A minibinder against FAES_1680, one substitution at a time

The surface this binder covers on FAES_1680, a bacterial protein of the UPF0303 family, is made mostly of helices and loops, with aromatic and aliphatic side chains set among polar and charged ones. The 72-residue minibinder meets it with its second helix and with the loop running into its fourth.

Target sequence: MNSSIDRDLAQIAHQEAQLQFDTFDADTAWQLGTLLKEAVAARHKAVSIEIRLVGQPLFFYAMPGTTPDNDDWIRRKRNVVERFHRSSYAMGLELARKQTSLDDKWGLPVRDYAPHGGSFPIWLRGTFVGTITISGLPQREDHSIVVAVLADWLNKPLAQLALTEAV

Starting binder sequence: MKIDISKFNPEQKDLGDRLVVALEKGKWDSFDYLMERFFFSAAKTGSGEESDLDPDDTDQLVAFVRERKRQR

Backbone model:
Amino acid sequence: MNSSIDRDLAQIAHQEAQLQFDTFDADTAWQLGTLLKEAVAARHKAVSIEIRLVGQPLFFYAMPGTTPDNDDWIRRKRNVVERFHRSSYAMGLELARKQTSLDDKWGLPVRDYAPHGGSFPIWLRGTFVGTITISGLPQREDHSIVVAVLADWLNKPLAQLALTEAV
Amino acid sequence: MKIDISKFNPEQKDLGDRLVVALEKGKWDSFDYLMERFFFSAAKTGSGEESDLDPDDTDQLVAFVRERKRQR
């Protein structure tokens, strides 16, 4: 078992516990989606961005350079978070640690589930209400950009929440 | 996971070829999916073909895939 994975899983559990909302509505989604787009653009990169409450999309933006394939990956990453109420990166690292797949363990098909970084749960005062998802970068980057934007929005110290670079 | 590409089974060889294509095209979601399948396949064999790769170290994974291309 890789100790790096265990350290990252512990940190992601901490991120998920700390990055909680007291309020969340469509205006919140607009502002966060815009901040995500700006954060990715500042890195000279491109992603598709979705912020969705269960049953209702609130924000979607496909940055230039993305394709409809990115939309499909967003859906599959979101489905993992909606099923497990854990970030899609945490689920992927758990599977790697356990040397299994969603299909083998739960019969969840790859056509509909992507346990890869980039989708993060929206917790509203302890209740799961939706997801924030991006697609287009390596999975650790996708996950980390979402966390960085959330930490800034929620006034949480990123240095205490961020994953270490490649360690 | 230790990697000896001379002992890849047909599934791992196919995944390796597809990983090279995904990397060349910058299709990172496909790359991430294919790496998941590769790790799963390596684990199921139980043959010691497991990589020492860290699944959360993107640079290491990219380097591994590039080396596979070089060795074809």

Every structure here is computed, and every verdict on binding comes from a prediction, not a measurement. Each variant is made from the template, meaning the best design so far, and is compared with it.

Y33D puts an aspartate in place of Tyr33, on the binder's second helix, whose ring rests against the target's Trp73, Val110 and His116. Predicted affinity for the target worsens, and no reliable bound structure emerges. A short, charged side chain is probably a poor stand-in for a broad ring among these neighbors.

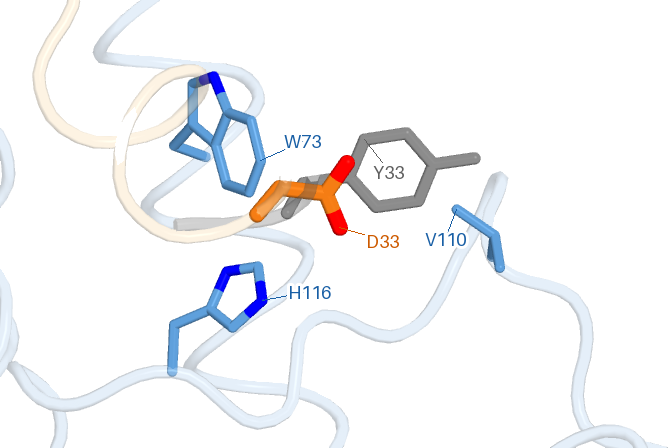
Y33D beside target Trp73, Val110 and His116, with the old side chain in gray, the new one in orange and target residues in blue. Throughout, dashed lines are the polar contacts of just the one model drawn; some don't hold up in repeat predictions, and the text doesn't count them.

D29L changes Asp29, one turn earlier on the same helix. This aspartate lies against the target's Trp73, forms a salt bridge with Lys77 and hydrogen-bonds to Ser135, while sitting near the negative charge of Asp142. Here leucine sharply lowers predicted binding, leaving the binder's placement uncertain. It has roughly the shape of aspartate but can make neither polar interaction, which likely accounts for the loss.

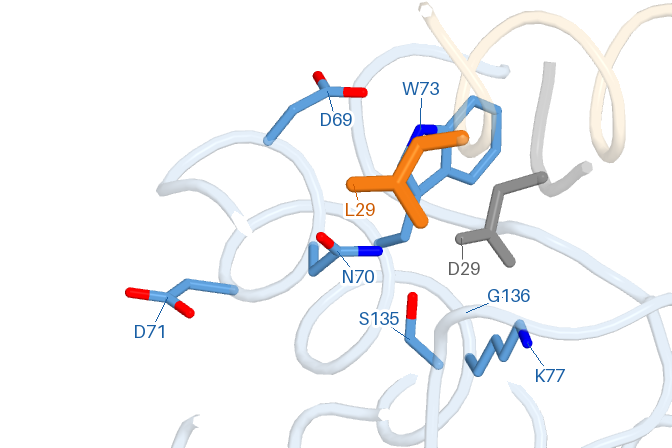
D29L overlaid on the template's pose, with target residues including Trp73, Lys77 and Ser135.

E36A trims the binder's Glu36, a second-helix residue that touches the target's Pro115 and hydrogen-bonds to its His116. When this is modeled, the complex is strongly destabilized and has no dependable geometry. Alanine lacks both the reach and the carboxylate, so the link to the histidine may be an important one.

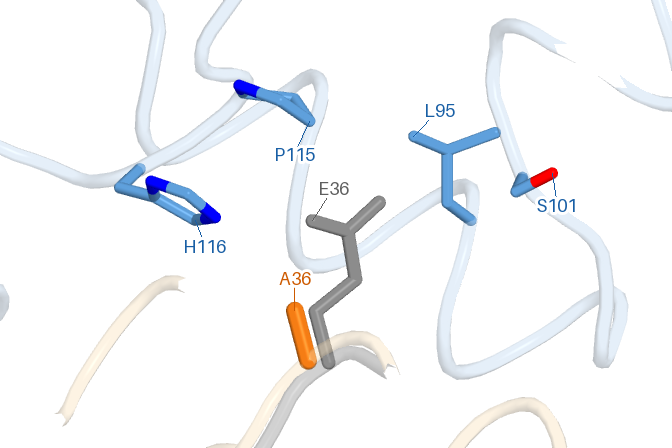
E36A overlaid on the template's pose, near target Leu95, Ser101, Pro115 and His116.

R37L replaces the binder's next residue, Arg37, which only grazes the target's Ser101. With this substitution, predicted affinity falls steeply, and the binder cannot be placed with confidence. So light a contact does not explain the drop, though losing a positive charge could contribute.

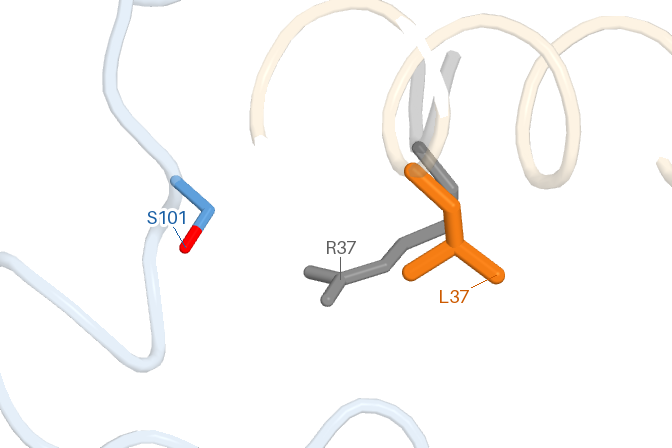
R37L overlaid on the template's pose, beside target Ser101.

E49P puts proline into the binder's third helix at Glu49, which has no lasting contact with the target. The model suggests that affinity ends up lower than before, with no clear binding arrangement. Proline restricts the backbone and lacks an amide hydrogen, so it may disturb the helix leading into the binding loop.

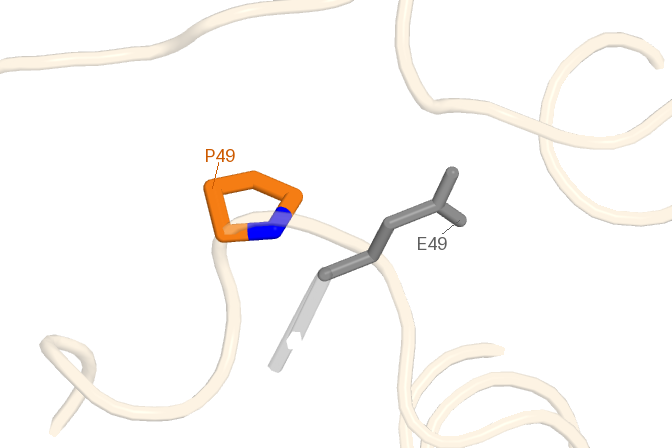
E49P overlaid on the template's pose, with no target residue close enough to draw.

P55Q alters that loop at Pro55, which nestles against the target's Ile5 and Ala96. The variant is predicted to associate far less readily than the template, and its contacts cannot be assigned. A flexible, polar glutamine plausibly gives up both a compact nonpolar contact and the stiffness proline lends the loop.

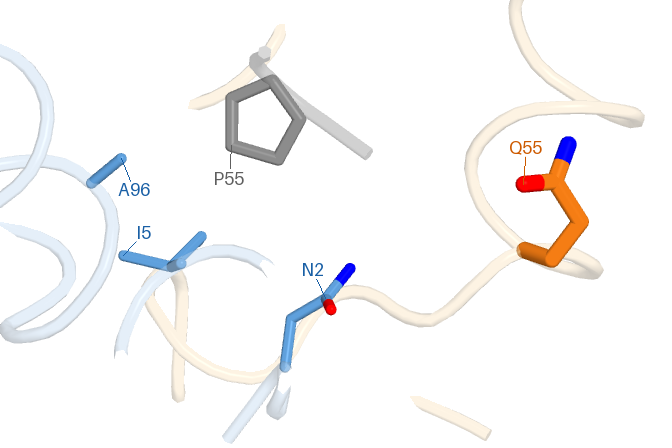
P55Q overlaid on the template's pose, near target Asn2, Ile5 and Ala96.

W28Y exchanges one aromatic residue for another on the binder's second helix, where Trp28 lies over the target's Leu137 and Pro138. Computed affinity worsens greatly, and no trustworthy complex results. Tyrosine's single ring may cover too little of this nonpolar stretch of loop.

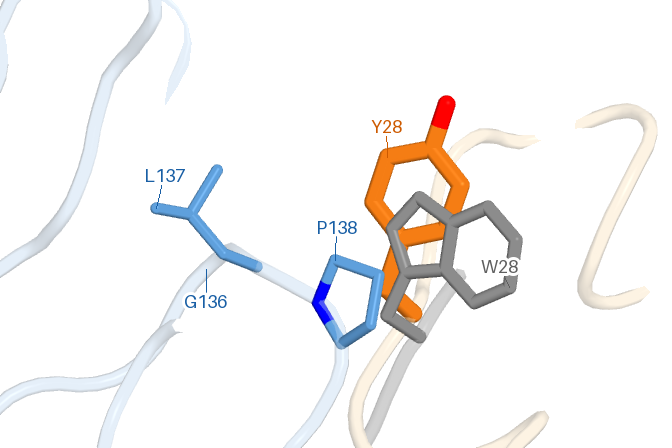
W28Y beside target Gly136, Leu137 and Pro138.

D56T changes Asp56 in the binder's loop. The aspartate hydrogen-bonds to the target's Ser4, touches Leu93 and sits near the like-charged Asp8, and it makes both a salt bridge and a backbone hydrogen bond with the target's Arg140. Here threonine raises predicted binding by a wide margin, and the variant becomes the template.

Thr56 keeps the backbone bond and fits against the target's Ser4 and Ile5. Elsewhere, binder Arg37 gains a salt bridge with target Asp103, while the binder's Glu36, Phe40 and Pro55 lose their packing against the target's Pro115, Ser101 and Ala96, respectively. Relief from repulsion with Asp8, together with the new contacts, probably outweighs these losses and that of the Arg140 salt bridge. A charged residue has to be judged by all its neighbors, even when it has a partner.

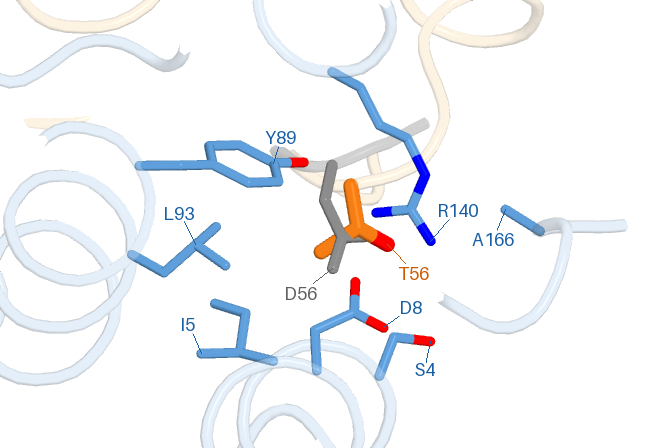
D56T among target residues including Ser4, Ile5, Asp8, Leu93 and Arg140.

D54L removes another aspartate from the same loop, Asp54, which hydrogen-bonds to the target's Ser4. Where this substitution is made, predicted affinity drops a long way. Leu54 finds no stable contact, and packing is lost between binder Pro55 and target Ile5 and between binder Thr56 and target Ser4. New hydrogen bonds run from Thr56 to the target's Ser4 and Asp8, and from binder Asp29 to target Asn70, but they apparently do not compensate. Asp54 may help hold the loop where it packs best.

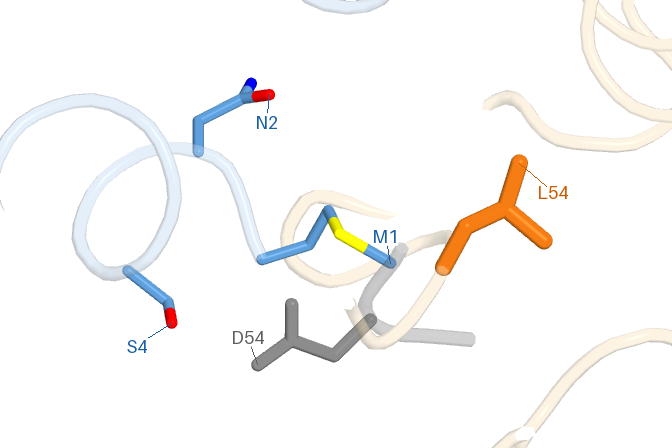
D54L beside target Met1, Asn2 and Ser4.

D29S tries a small polar residue at the binder's Asp29, the partner of the target's Trp73, Lys77 and Ser135. The modeled complex is severely destabilized, and its arrangement is unresolved. Serine can hydrogen-bond but is shorter and uncharged, which suggests that polarity alone is not enough beside Lys77.

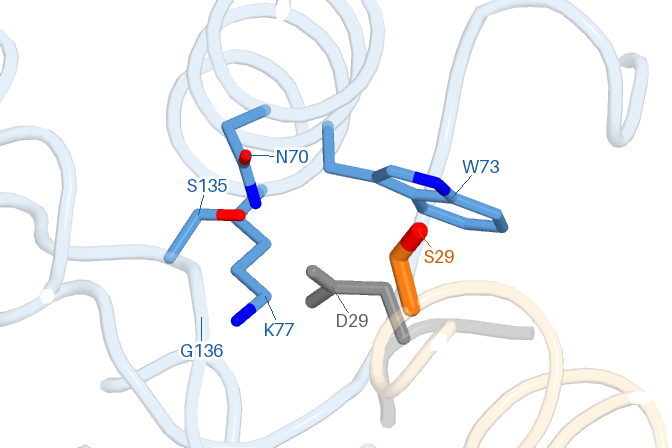
D29S overlaid on the template's pose, with target residues including Trp73, Lys77 and Ser135.

Y33Q returns to the binder's Tyr33, which in this template contacts the target's Trp73 and His116. The model puts affinity far lower than before and offers no convincing bound structure. Since glutamine is neutral, the missing ring looks like a better explanation for both losses at this position than aspartate's charge.

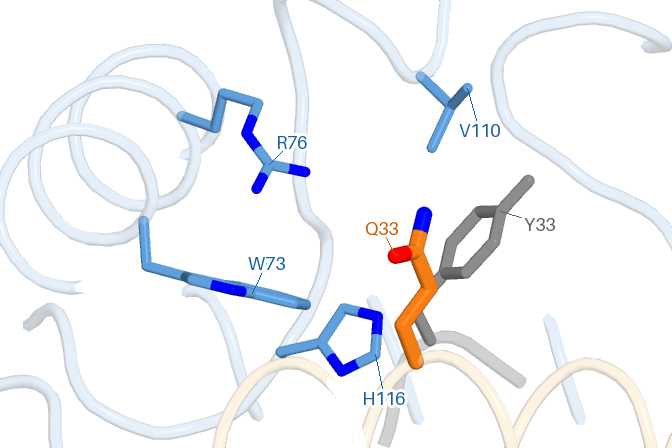
Y33Q beside target Trp73, Arg76, Val110 and His116.

W28F places phenylalanine at the binder's Trp28, which now spans the target's Gly136, Leu137 and Pro138. This variant is expected to associate much less readily than the template, and where it would sit is unclear. A single ring fares poorly with or without a hydroxyl, pointing to the size and shape of tryptophan as what this patch favors.

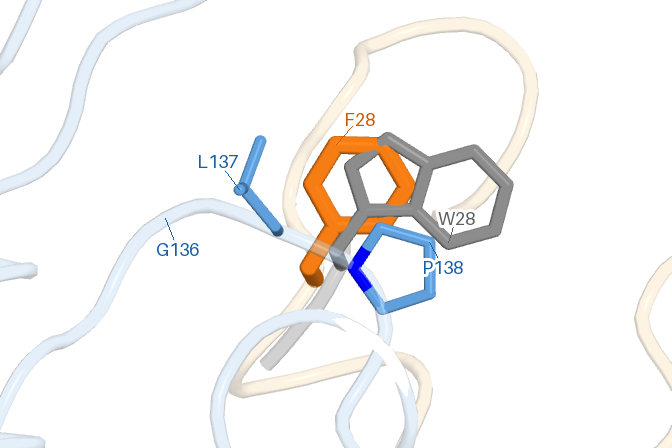
W28F overlaid on the template's pose, beside target Gly136, Leu137 and Pro138.

F40L swaps a ring for a branched side chain at Phe40, on the binder's second helix, which touches the target's Gln99, Thr100 and Asp104. Predicted affinity improves, and the template now carries D56T+F40L. Of those partners, Leu40 keeps just Thr100. The contacts alone do not explain the gain, but a smaller side chain may sit more comfortably against this polar part of the target.

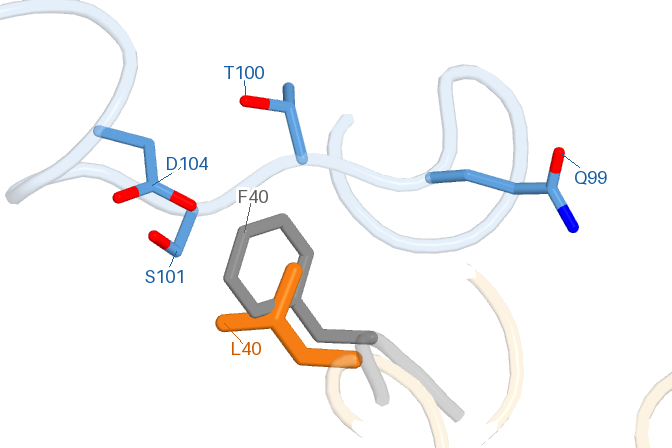
F40L beside target Gln99, Thr100, Ser101 and Asp104.

D29F brings a large ring to the binder's Asp29, which retains its earlier contacts and here also hydrogen-bonds to the backbone of the target's Gly136. The substitution greatly lowers computed binding, and the binder has no well-defined position. As with leucine and serine, the likely cost is the carboxylate's polar network, perhaps compounded by crowding.

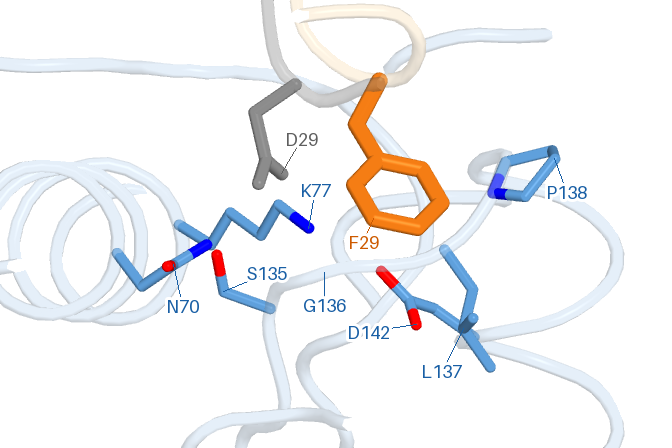
D29F overlaid on the template's pose, with target residues including Lys77, Ser135, Gly136 and Asp142.

G48T adds a side chain at Gly48, in the binder's third helix, which makes no persistent contact with the target. When it is modeled, the complex is essentially unaffected, so the template keeps glycine. Thr48 does not engage the target either, which is probably why it matters little.

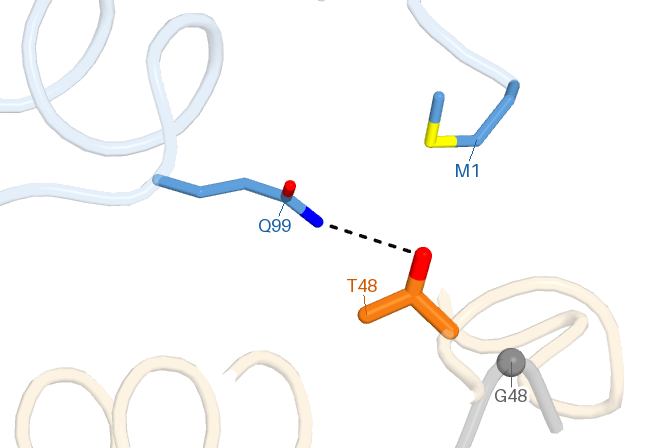
G48T with target Met1 and Gln99.

D52G removes the side chain of Asp52, another third-helix residue without a regular partner on the target. With this substitution, predicted affinity is roughly preserved, and the template is unchanged. Gly52 also stays out of the interface, and the aspartate seems dispensable.

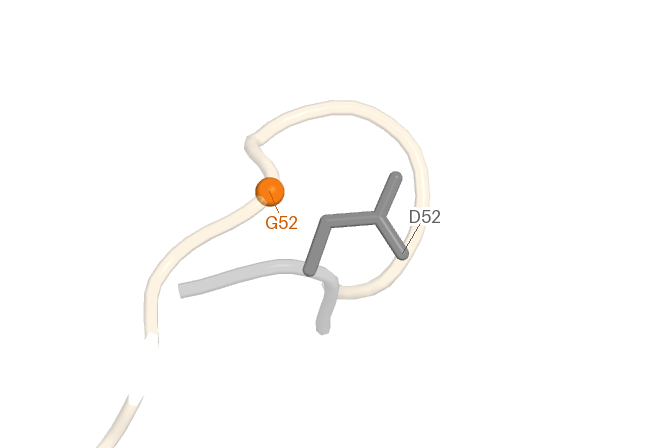
D52G, with no target residue close enough to draw.

Y33S shortens the binder's Tyr33, still resting on the target's Trp73 and His116, to serine. The model suggests much weaker affinity than before and cannot settle on a bound arrangement. A hydroxyl on a short side chain apparently cannot replace the ring's packing, in line with aspartate and glutamine.

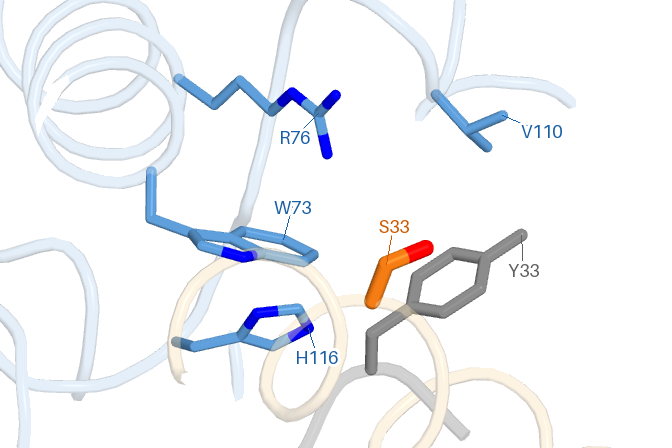
Y33S overlaid on the template's pose, near target Trp73, Arg76, Val110 and His116.

R68F replaces Arg68, on the binder's fourth helix, which has no sustained contact with the target. The variant is predicted to associate more readily than the template, and the substitution is kept. Phe68 also lies outside the interface, so contacts do not explain the gain; an effect on the binder's own fold is one possibility.

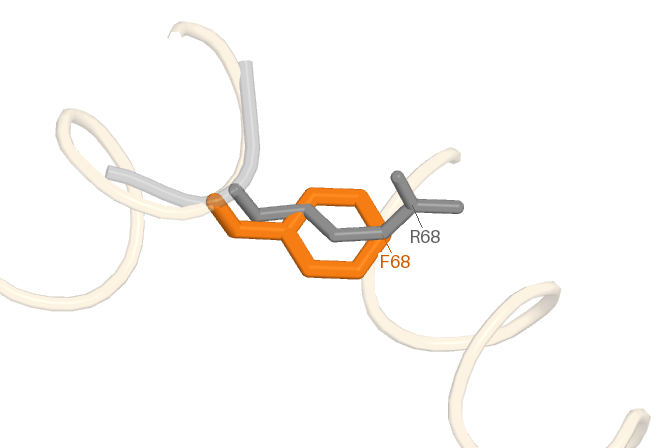
R68F, with no target residue near enough to be shown.

The best design overall is F40L+D56T+R68F. It is predicted to bind far better than the starting binder, and its interface is modeled with confidence.

Final binder sequence: MKIDISKFNPEQKDLGDRLVVALEKGKWDSFDYLMERFFLSAAKTGSGEESDLDPTDTDQLVAFVREFKRQR

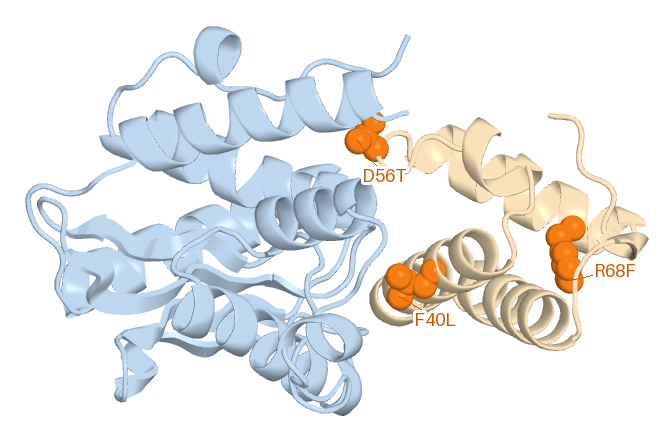
The whole final complex, with the target in pale blue, the binder in pale orange and the side chains of F40L+D56T+R68F as orange spheres.

The predictions favor a binder whose second helix combines large rings with well-placed charges. They prefer tryptophan at position 28, over the target's Gly136 to Pro138, and tyrosine at 33, against its Trp73 and His116. Between these, aspartate at 29 serves the target's Lys77, Ser135 and Gly136 backbone, despite the nearby Asp142. Glutamate at 36 reaches target His116, arginine at 37 pairs with target Asp103, and leucine at 40 does better than phenylalanine beside target Thr100. The binder's Asp32, Ala43, Asp57 and Thr58 also make contact, but no variant tests them.

In the binder's loop, the predictions favor aspartate at 54 to hydrogen-bond with target Ser4, proline at 55 against target Ile5, and a neutral threonine at 56 instead of an acid near target Asp8. Away from the interface, positions 48 and 52 tolerate the substitutions tried, and phenylalanine at 68 helps for reasons that remain unclear. The changes to avoid are shrinking the aromatics at 28 and 33, removing the charged groups at 29, 36, 37 and 54, trading Pro55 for a flexible polar residue, and putting proline into the helix at 49.